The target was the head-to-tail stopper from Nitunavirus: MSENRPTLLKGLLEAFKLYSKRETVGSVKTSHSAFIPAESLQDPVMDTEQFIKAARTINKHTEWGCPVTARKTEIVRVEGVEFEFYFNASTDFASIISYLENRLQES

The starting binder was a 117-residue nanobody (VHH): QLQLVESGGGLVQAGGSMRLSCAASGFTEDYYMGWHRQAPGKQRELVAKIEDGIPYYDDSVKGRFTISRDNTKNTVYLQMNSLKVEDTAVYYCAAVVKLPYAYVFYWGQGTQVTVSS

The two are predicted to dock like this:
């Protein structure tokens, strides 16, 4: 029986791997967002709330430097959750990626 | 450097026309471009996108708005005709990378379009 891993974490991980490549080239003042289609989520509400809570905790103690909000939305008639991120020079992409990788292993 | 540079916007009377432009640079992945808008008190919504030369429009703008892309300049345009007061919003250019589990959106800073009656 395959492991029941949250697809939210997979989507966020691949998004942050992409962000980390772009961050070193130069960041801008604009927000960045990742949209995870609802069909790919096990529990859109719980998964979103857990990620936001964890991000706030990490930002407080390790200066992750990545404020985040999330909202339910519909894009191209597909419902899902959009996570909006606000990167800056202090954003610690390596720590975020390591966190997501660790959470995926624990799932 | 990854950048989205928007231009256009402003004040226009209902029934008028306006053209928005957005130039993308610094992308190494496959991506598509589009326009979203956010009216006061509402969530940001898709207006139009163009992917592999194929346009898509929200029903509220079909027949009035035209999206096009000049691949030699990596620039997307939104021609807005027959503008209505309801089109008043901040318009955001987007570049979108499709991944196996997510869509990654890169947003411009937005430009205000105000349609007066």
């Amino acid at each position: 029986m395959s492991e029941n891993r949250p697809t939210l974490l997979k989507g966020l991980l691949e998004a942050f791997k992409l962000y980390s490549k772009r961050e070193t080239v130069g960041s801008v003042k604009t927000s960045h967002s990742a949209f995870i289609p609802a069909e790919s989520l096990q529990d859109p509400v719980m998964d979103t709330e857990q990620f936001i809570k964890a991000a706030r905790t990490i930002n407080k103690h390790t200066e992750w430097g990545c404020p985040v909000t999330a909202r339910k939305t519909e894009i191209v008639r597909v419902e899902g959750v959009e996570f909006e991120f606000y990167f800056n020079a202090s954003t610690d992409f390596a720590s975020i990626i390591s966190y997501l990788e660790n959470r995926l292993q624990e799932s | 450097q990854l950048q989205l540079v928007e231009s256009g916007g402003g004040l226009v009377q209902a029934g008028g026309s306006m053209r928005l432009s957005c130039a993308a640079s610094g992308f190494t992945e496959d991506y598509y471009m589009g326009w979203h808008r956010q009216a006061p008190g509402k969530q940001r919504e898709l207006v139009a996108k163009i992917e592999d030369g194929i346009p898509y429009y929200d029903d509220s703008v079909k027949g009035r708005f035209t999206i096009s892309r000049d691949n030699t300049k990596n620039t997307v345009y939104l021609q807005m005709n027959s503008l209505k007061v309801e089109d008043t919003a901040v318009y955001y250019c987007a570049a979108v990378v499709k991944l196996p589990y997510a869509y990654v959106f890169y947003w411009g800073q937005g430009t205000q379009v105000t349609v007066s009656s």

The site combined a helical face of the target (T7, K10, G11, E14, A15, L18, Y19), the loop residue R22 just beyond it, and a strand running from S31 to P37, with I75 and V76 nearby. The binder's CDR3 lay against the helix and paired its backbone with that strand, while CDR1 reached target L18 and R22. Numbering is sequential along each chain, not by an antibody scheme. All structures and binding effects here were computed, not measured in a lab.

## Variant 1: A102->P and F105->R

Following A102->P and F105->R, the binder was predicted to bind far less tightly than the starting design. In CDR3, A102 had rested on target G11 and made a backbone hydrogen bond to target E14, while F105 had covered target F35 and I75. No reliable pose emerged. Proline may have distorted the loop, and arginine may have suited the nonpolar patch poorly.

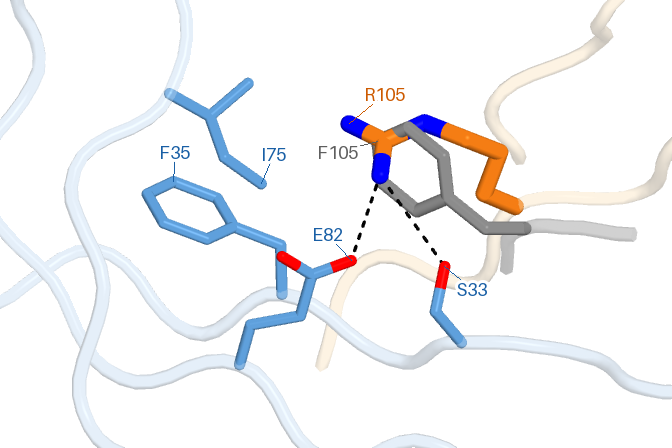
F105->R near target S33, F35, I75 and E82, with the old side chain gray, the new one orange and target residues blue. These views use one predicted model apiece and draw its polar contacts as dashes; a bond that most other predictions lack is treated as absent in the text.

## Variant 2: L99->A and F105->R

L99->A with F105->R left the nanobody a weaker predicted binder. Its A99 still touched target E14, and R105 kept the backbone pairing with target S33, but the packing against target F35 and I75 disappeared. That lost hydrophobic contact was the likeliest cause, although neither mutation was tried alone.

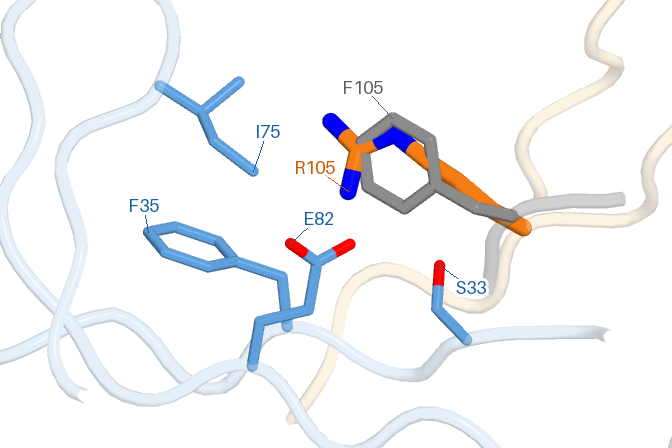
F105->R beside target S33, F35, I75 and E82.

## Variant 3: T28->D and V104->M

The T28->D, V104->M variant was expected to bind far less strongly. Binder T28, in CDR1, had hydrogen-bonded to target R22, and V104 had nestled among target A15, L18 and Y19. The longer methionine may have crowded that spot, but without a dependable pose this remained a guess.

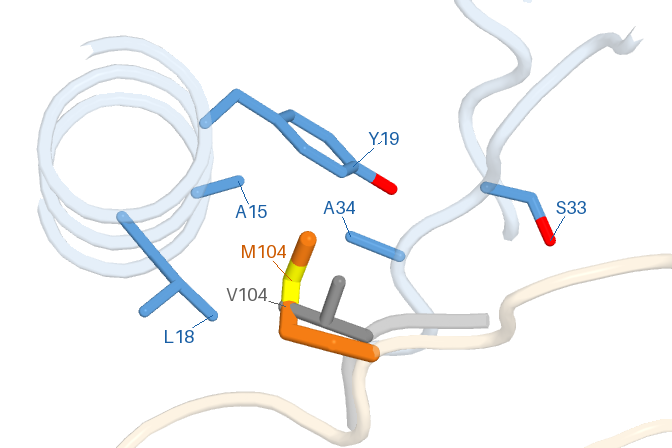
V104->M among target A15, L18, Y19, S33 and A34.

## Variant 4: P100->E

From what the model said, P100->E likely had little effect on binding. This CDR3 proline had only grazed target E14. Glutamate gained a backbone hydrogen bond to that residue but brought two negative charges together, and the effects may have cancelled. The starting design stayed the running best.

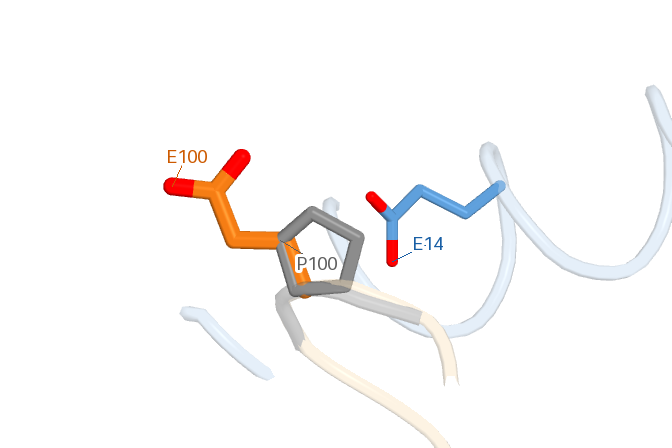
P100->E next to target E14.

## Variant 5: E29->H and F105->R

Next came E29->H with F105->R, which greatly worsened predicted binding. In CDR1, E29 had leaned on target L18 and formed a salt bridge with target R22, which a mostly neutral histidine would struggle to replace. The binder also gave up its F105 ring, and it could not be placed with confidence.

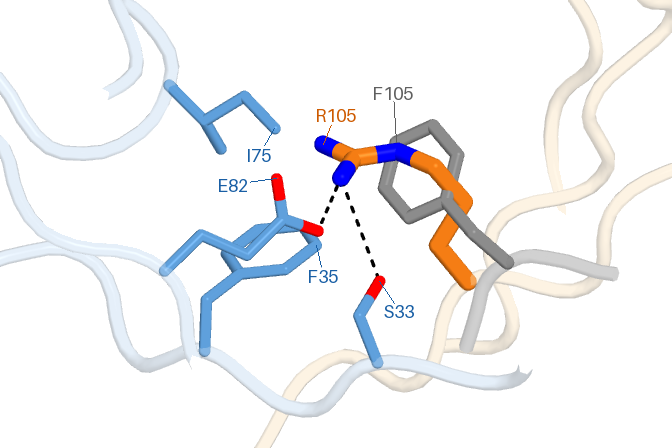
F105->R shown with target S33, F35, I75 and E82.

## Variant 6: F27->M and Y106->D

For F27->M with Y106->D, the computed change in binding was an increase. Near the end of CDR3, Y106 had simply lain against target H32. Aspartate hydrogen-bonded to that histidine, touched target Y19 and formed a salt bridge with target R22, suggesting that an acid suited this corner.

In CDR1, M27 also reached target R22, whereas F27 had made no lasting contact, and binder W107 gained backbone pairing with target S31. The credit could not be divided, and both mutations went forward in the new running best.

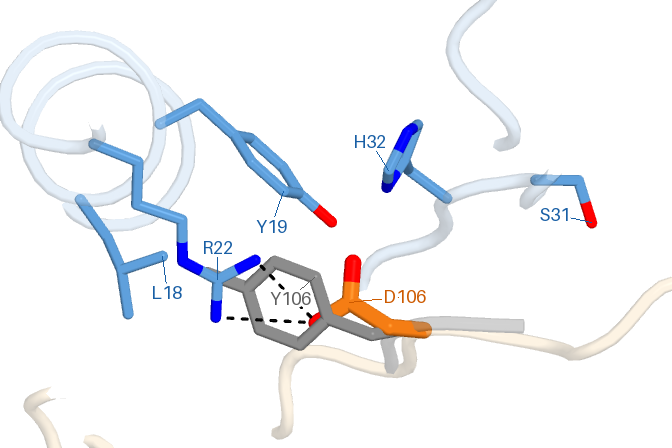
Y106->D among target L18, Y19, R22, S31 and H32.

## Variant 7: P100->Y and Y101->Q

Following P100->Y and Y101->Q, the binder was modelled as binding far less tightly than the running best. Its P100 had touched target E14, and Y101 had spread across target T7, K10 and E14. No trustworthy pose was found, but losing both proline's rigidity and a broad ring on the helix plausibly unsettled CDR3.

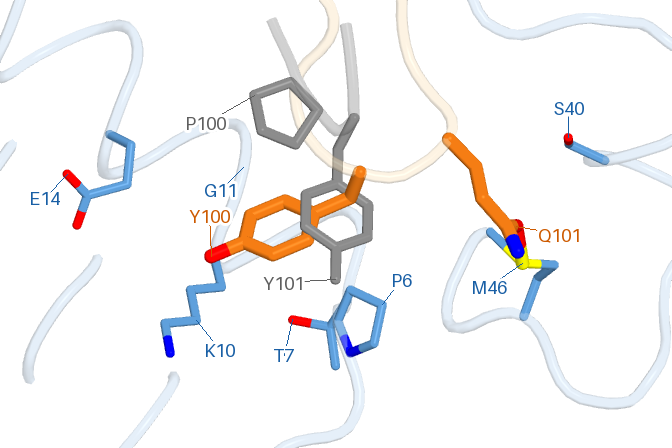
Y101->Q and P100->Y near target T7, K10, G11 and E14.

## Variant 8: V97->Y and F105->W

V97->Y with F105->W left a much weaker binder in the prediction. In CDR3, V97 had sat against target L18, whereas tyrosine found no stable partner, and binder L99 lost that leucine too. W105 held on to target S33 and I75 but traded target F35 for V76. Larger rings apparently fitted one or both positions badly.

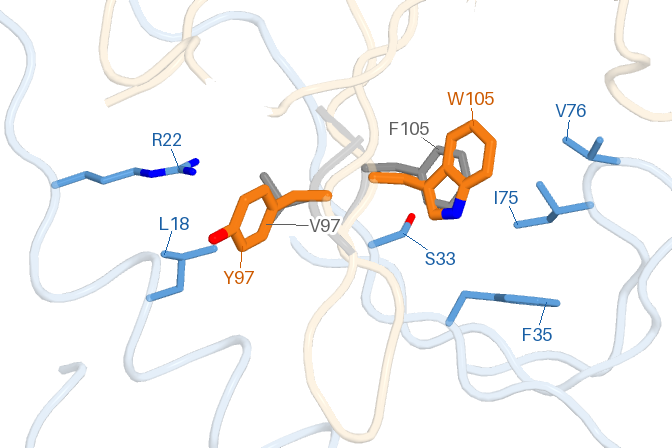
F105->W and V97->Y with target L18, R22, S33, F35, I75 and V76.

## Variant 9: A102->S and D106->Y

The A102->S, D106->Y variant was predicted to bind less strongly. Serine stayed on target G11 and added hydrogen bonds to target E14. The restored tyrosine rested against target R22 and H32 without aspartate's salt bridge or hydrogen bond, a loss that probably outweighed those gains.

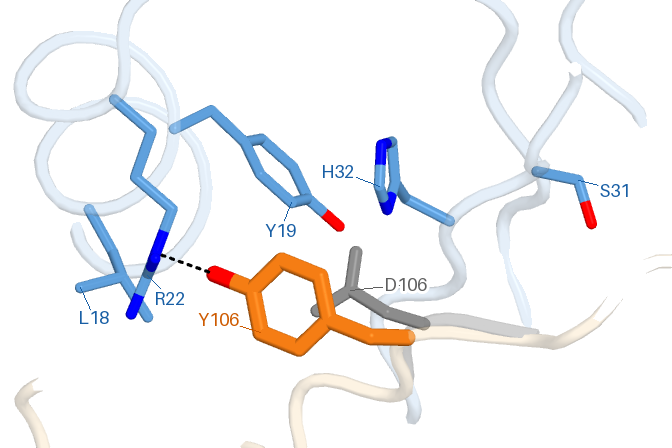
D106->Y beside target L18, Y19, R22, S31 and H32.

## Variant 10: A102->D

According to the model, A102->D likely diminished binding by a wide margin. The binder's alanine had fitted against target G11, where the absence of a side chain allows a close approach to the helix. No convincing pose remained, but aspartate was presumably too large there, repelled by target E14, or both.

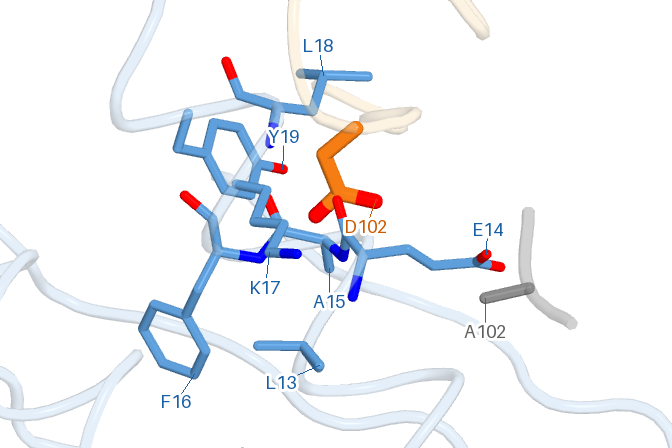
A102->D laid onto the earlier design's pose, near target E14, A15, K17 and L18.

## Variant 11: D106->E

Then came D106->E, which improved predicted binding. Glutamate kept the salt bridge to target R22 and the hydrogen bond to target H32, and now packed against both. Its extra methylene seemingly gave a better reach, even though binder positions 105 and 106 lost their contacts with target Y19. E106 joined M27 in the running best.

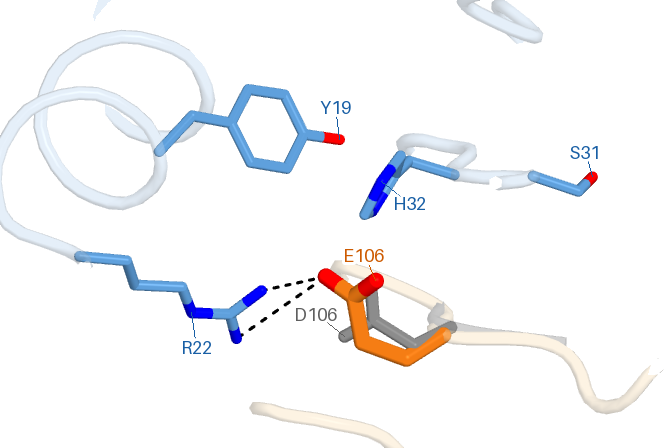
D106->E among target Y19, R22, S31 and H32.

## Variant 12: M27->Y and E106->L

For M27->Y with E106->L, the predicted change in binding was a large decrease. Leucine, unable to form glutamate's polar bonds, merely brushed target R22 and H32. Binder M27 had by now only skimmed target R22, and Y27 made no consistent contact. The pose shifted and binder E29 lost its salt bridge too, so leaving that arginine without either acid was a likely cause.

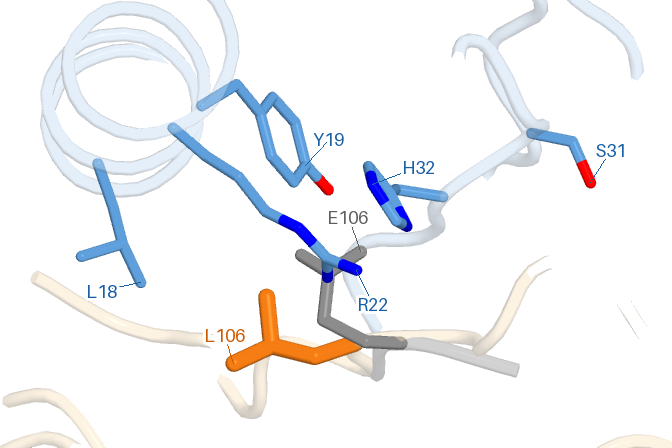
E106->L near target L18, Y19, R22, S31 and H32.

## Variant 13: V97->L and Y103->V

Following V97->L and Y103->V, the binder was expected to bind far less tightly. Its L97 still met target L18, although L99 no longer did. V103 preserved the backbone pairing with target F35 but lost the tyrosine's packing over target F35 and P37, which suggested that strand pairing needed side-chain support.

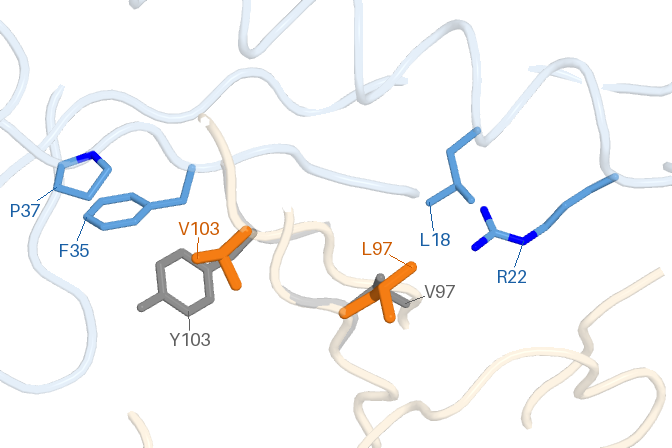
Y103->V and V97->L with target L18, R22, F35 and P37.

## Variant 14: Y101->W and A102->F

Y101->W with A102->F left the nanobody a far weaker predicted binder. Its W101 abandoned target T7, K10 and E14 for P6, S40 and M46, while F102 extended from target G11 to A34 and I36. Binder E29 and L99 both lost their packing on the helix, so the added bulk probably pried the loops out of place.

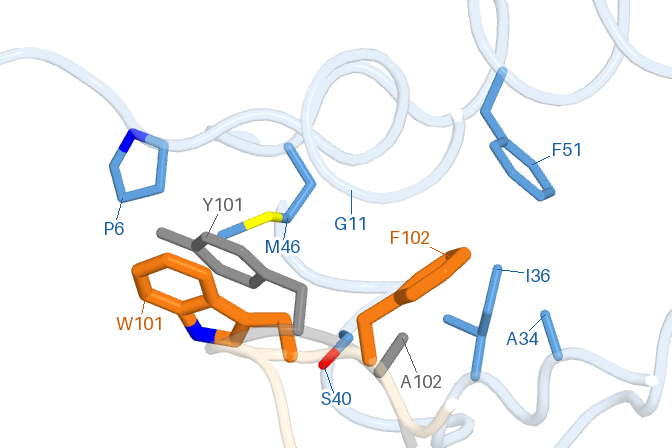
Y101->W and A102->F, with the old binder laid onto the new pose, near target P6, G11, A34, I36, S40 and M46.

## Variant 15: E29->M and V97->W

The E29->M, V97->W variant bound less strongly in the calculation. Both new side chains still touched target L18, but methionine could not keep the salt bridge to target R22, and binder L99 slipped off target L18. Either the missing charge or tryptophan's size could have been responsible.

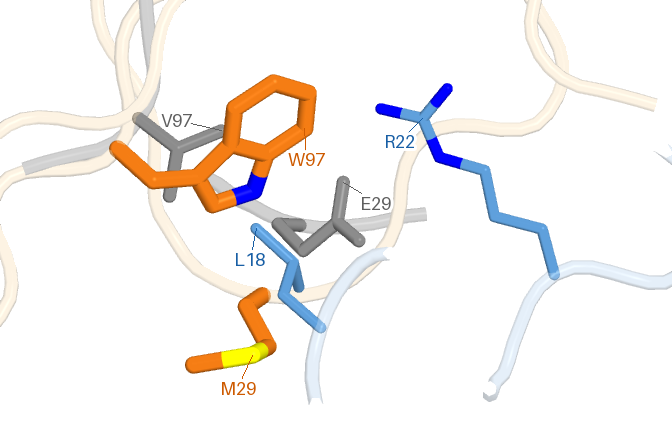
V97->W and E29->M beside target L18 and R22.

## Variant 16: E29->G and V104->L

Going by the model, E29->G with V104->L likely diminished binding sharply. Glycine gave up the contacts with target L18 and R22. Leucine retained target A15, L18 and Y19 and added A34, yet binder V97 and L99 both came away from target L18. The lost salt bridge and looser packing probably mattered more than the new contact.

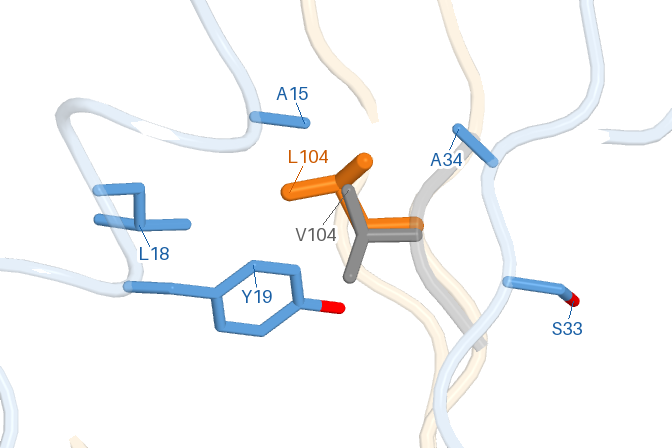
V104->L among target A15, L18, Y19, S33 and A34.

## Variant 17: E106->K

Consider E106->K, which worsened modelled binding. Lysine still lay against target H32 but lost the hydrogen bond to it and the salt bridge to target R22. It instead formed a salt bridge with target E23 and a hydrogen bond to target T30, which apparently made up only part of the loss.

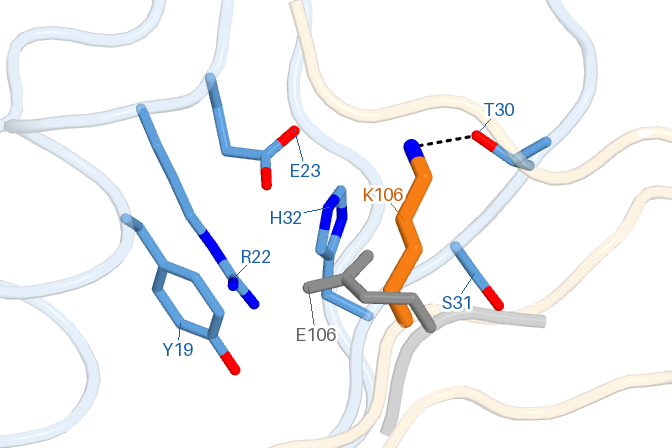
E106->K near target R22, E23, T30 and H32.

## What this target wants

The best design overall was variant 11, carrying F27->M and Y106->E relative to the start. It was predicted to bind better than the starting nanobody, with moderate confidence in the modelled interface.

Its sequence was: QLQLVESGGGLVQAGGSMRLSCAASGMTEDYYMGWHRQAPGKQRELVAKIEDGIPYYDDSVKGRFTISRDNTKNTVYLQMNSLKVEDTAVYYCAAVVKLPYAYVFEWGQGTQVTVSS

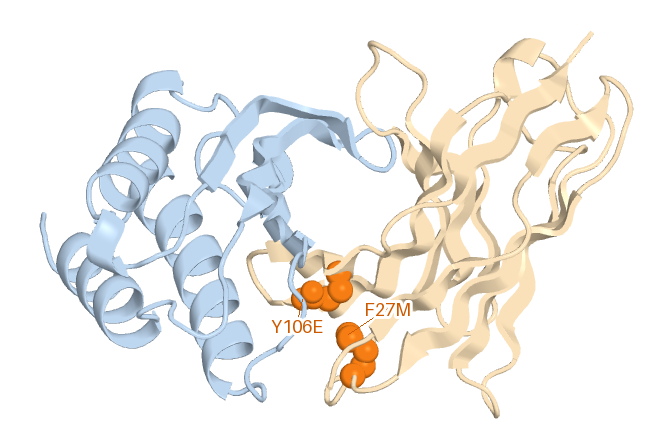
The whole final complex, with the target pale blue, the binder pale orange and the side chains from F27->M and Y106->E as orange spheres.

The predictions favored acids at binder positions 29 and 106, both paired with target R22. The evidence was clearest at 106, where single mutations put glutamate ahead of aspartate and lysine. Binder M27 was carried along, but its own contribution was never isolated.

They also favored keeping the CDR3 fit: aromatic Y101 on the target helix, small A102 against target G11, and modest aliphatic side chains at V97, L99 and V104 around target L18. Binder Y103, F105 and W107 paired their backbones with the target strand, while the rings of the first two covered target F35, P37 and I75.

The predictions argued against an acid at binder position 102 and a positive charge at 106. Less directly, since those mutations came in pairs, they also argued against removing E29, replacing the rings at 101, 103 or 105, and adding bulk at 97, 102 or 104.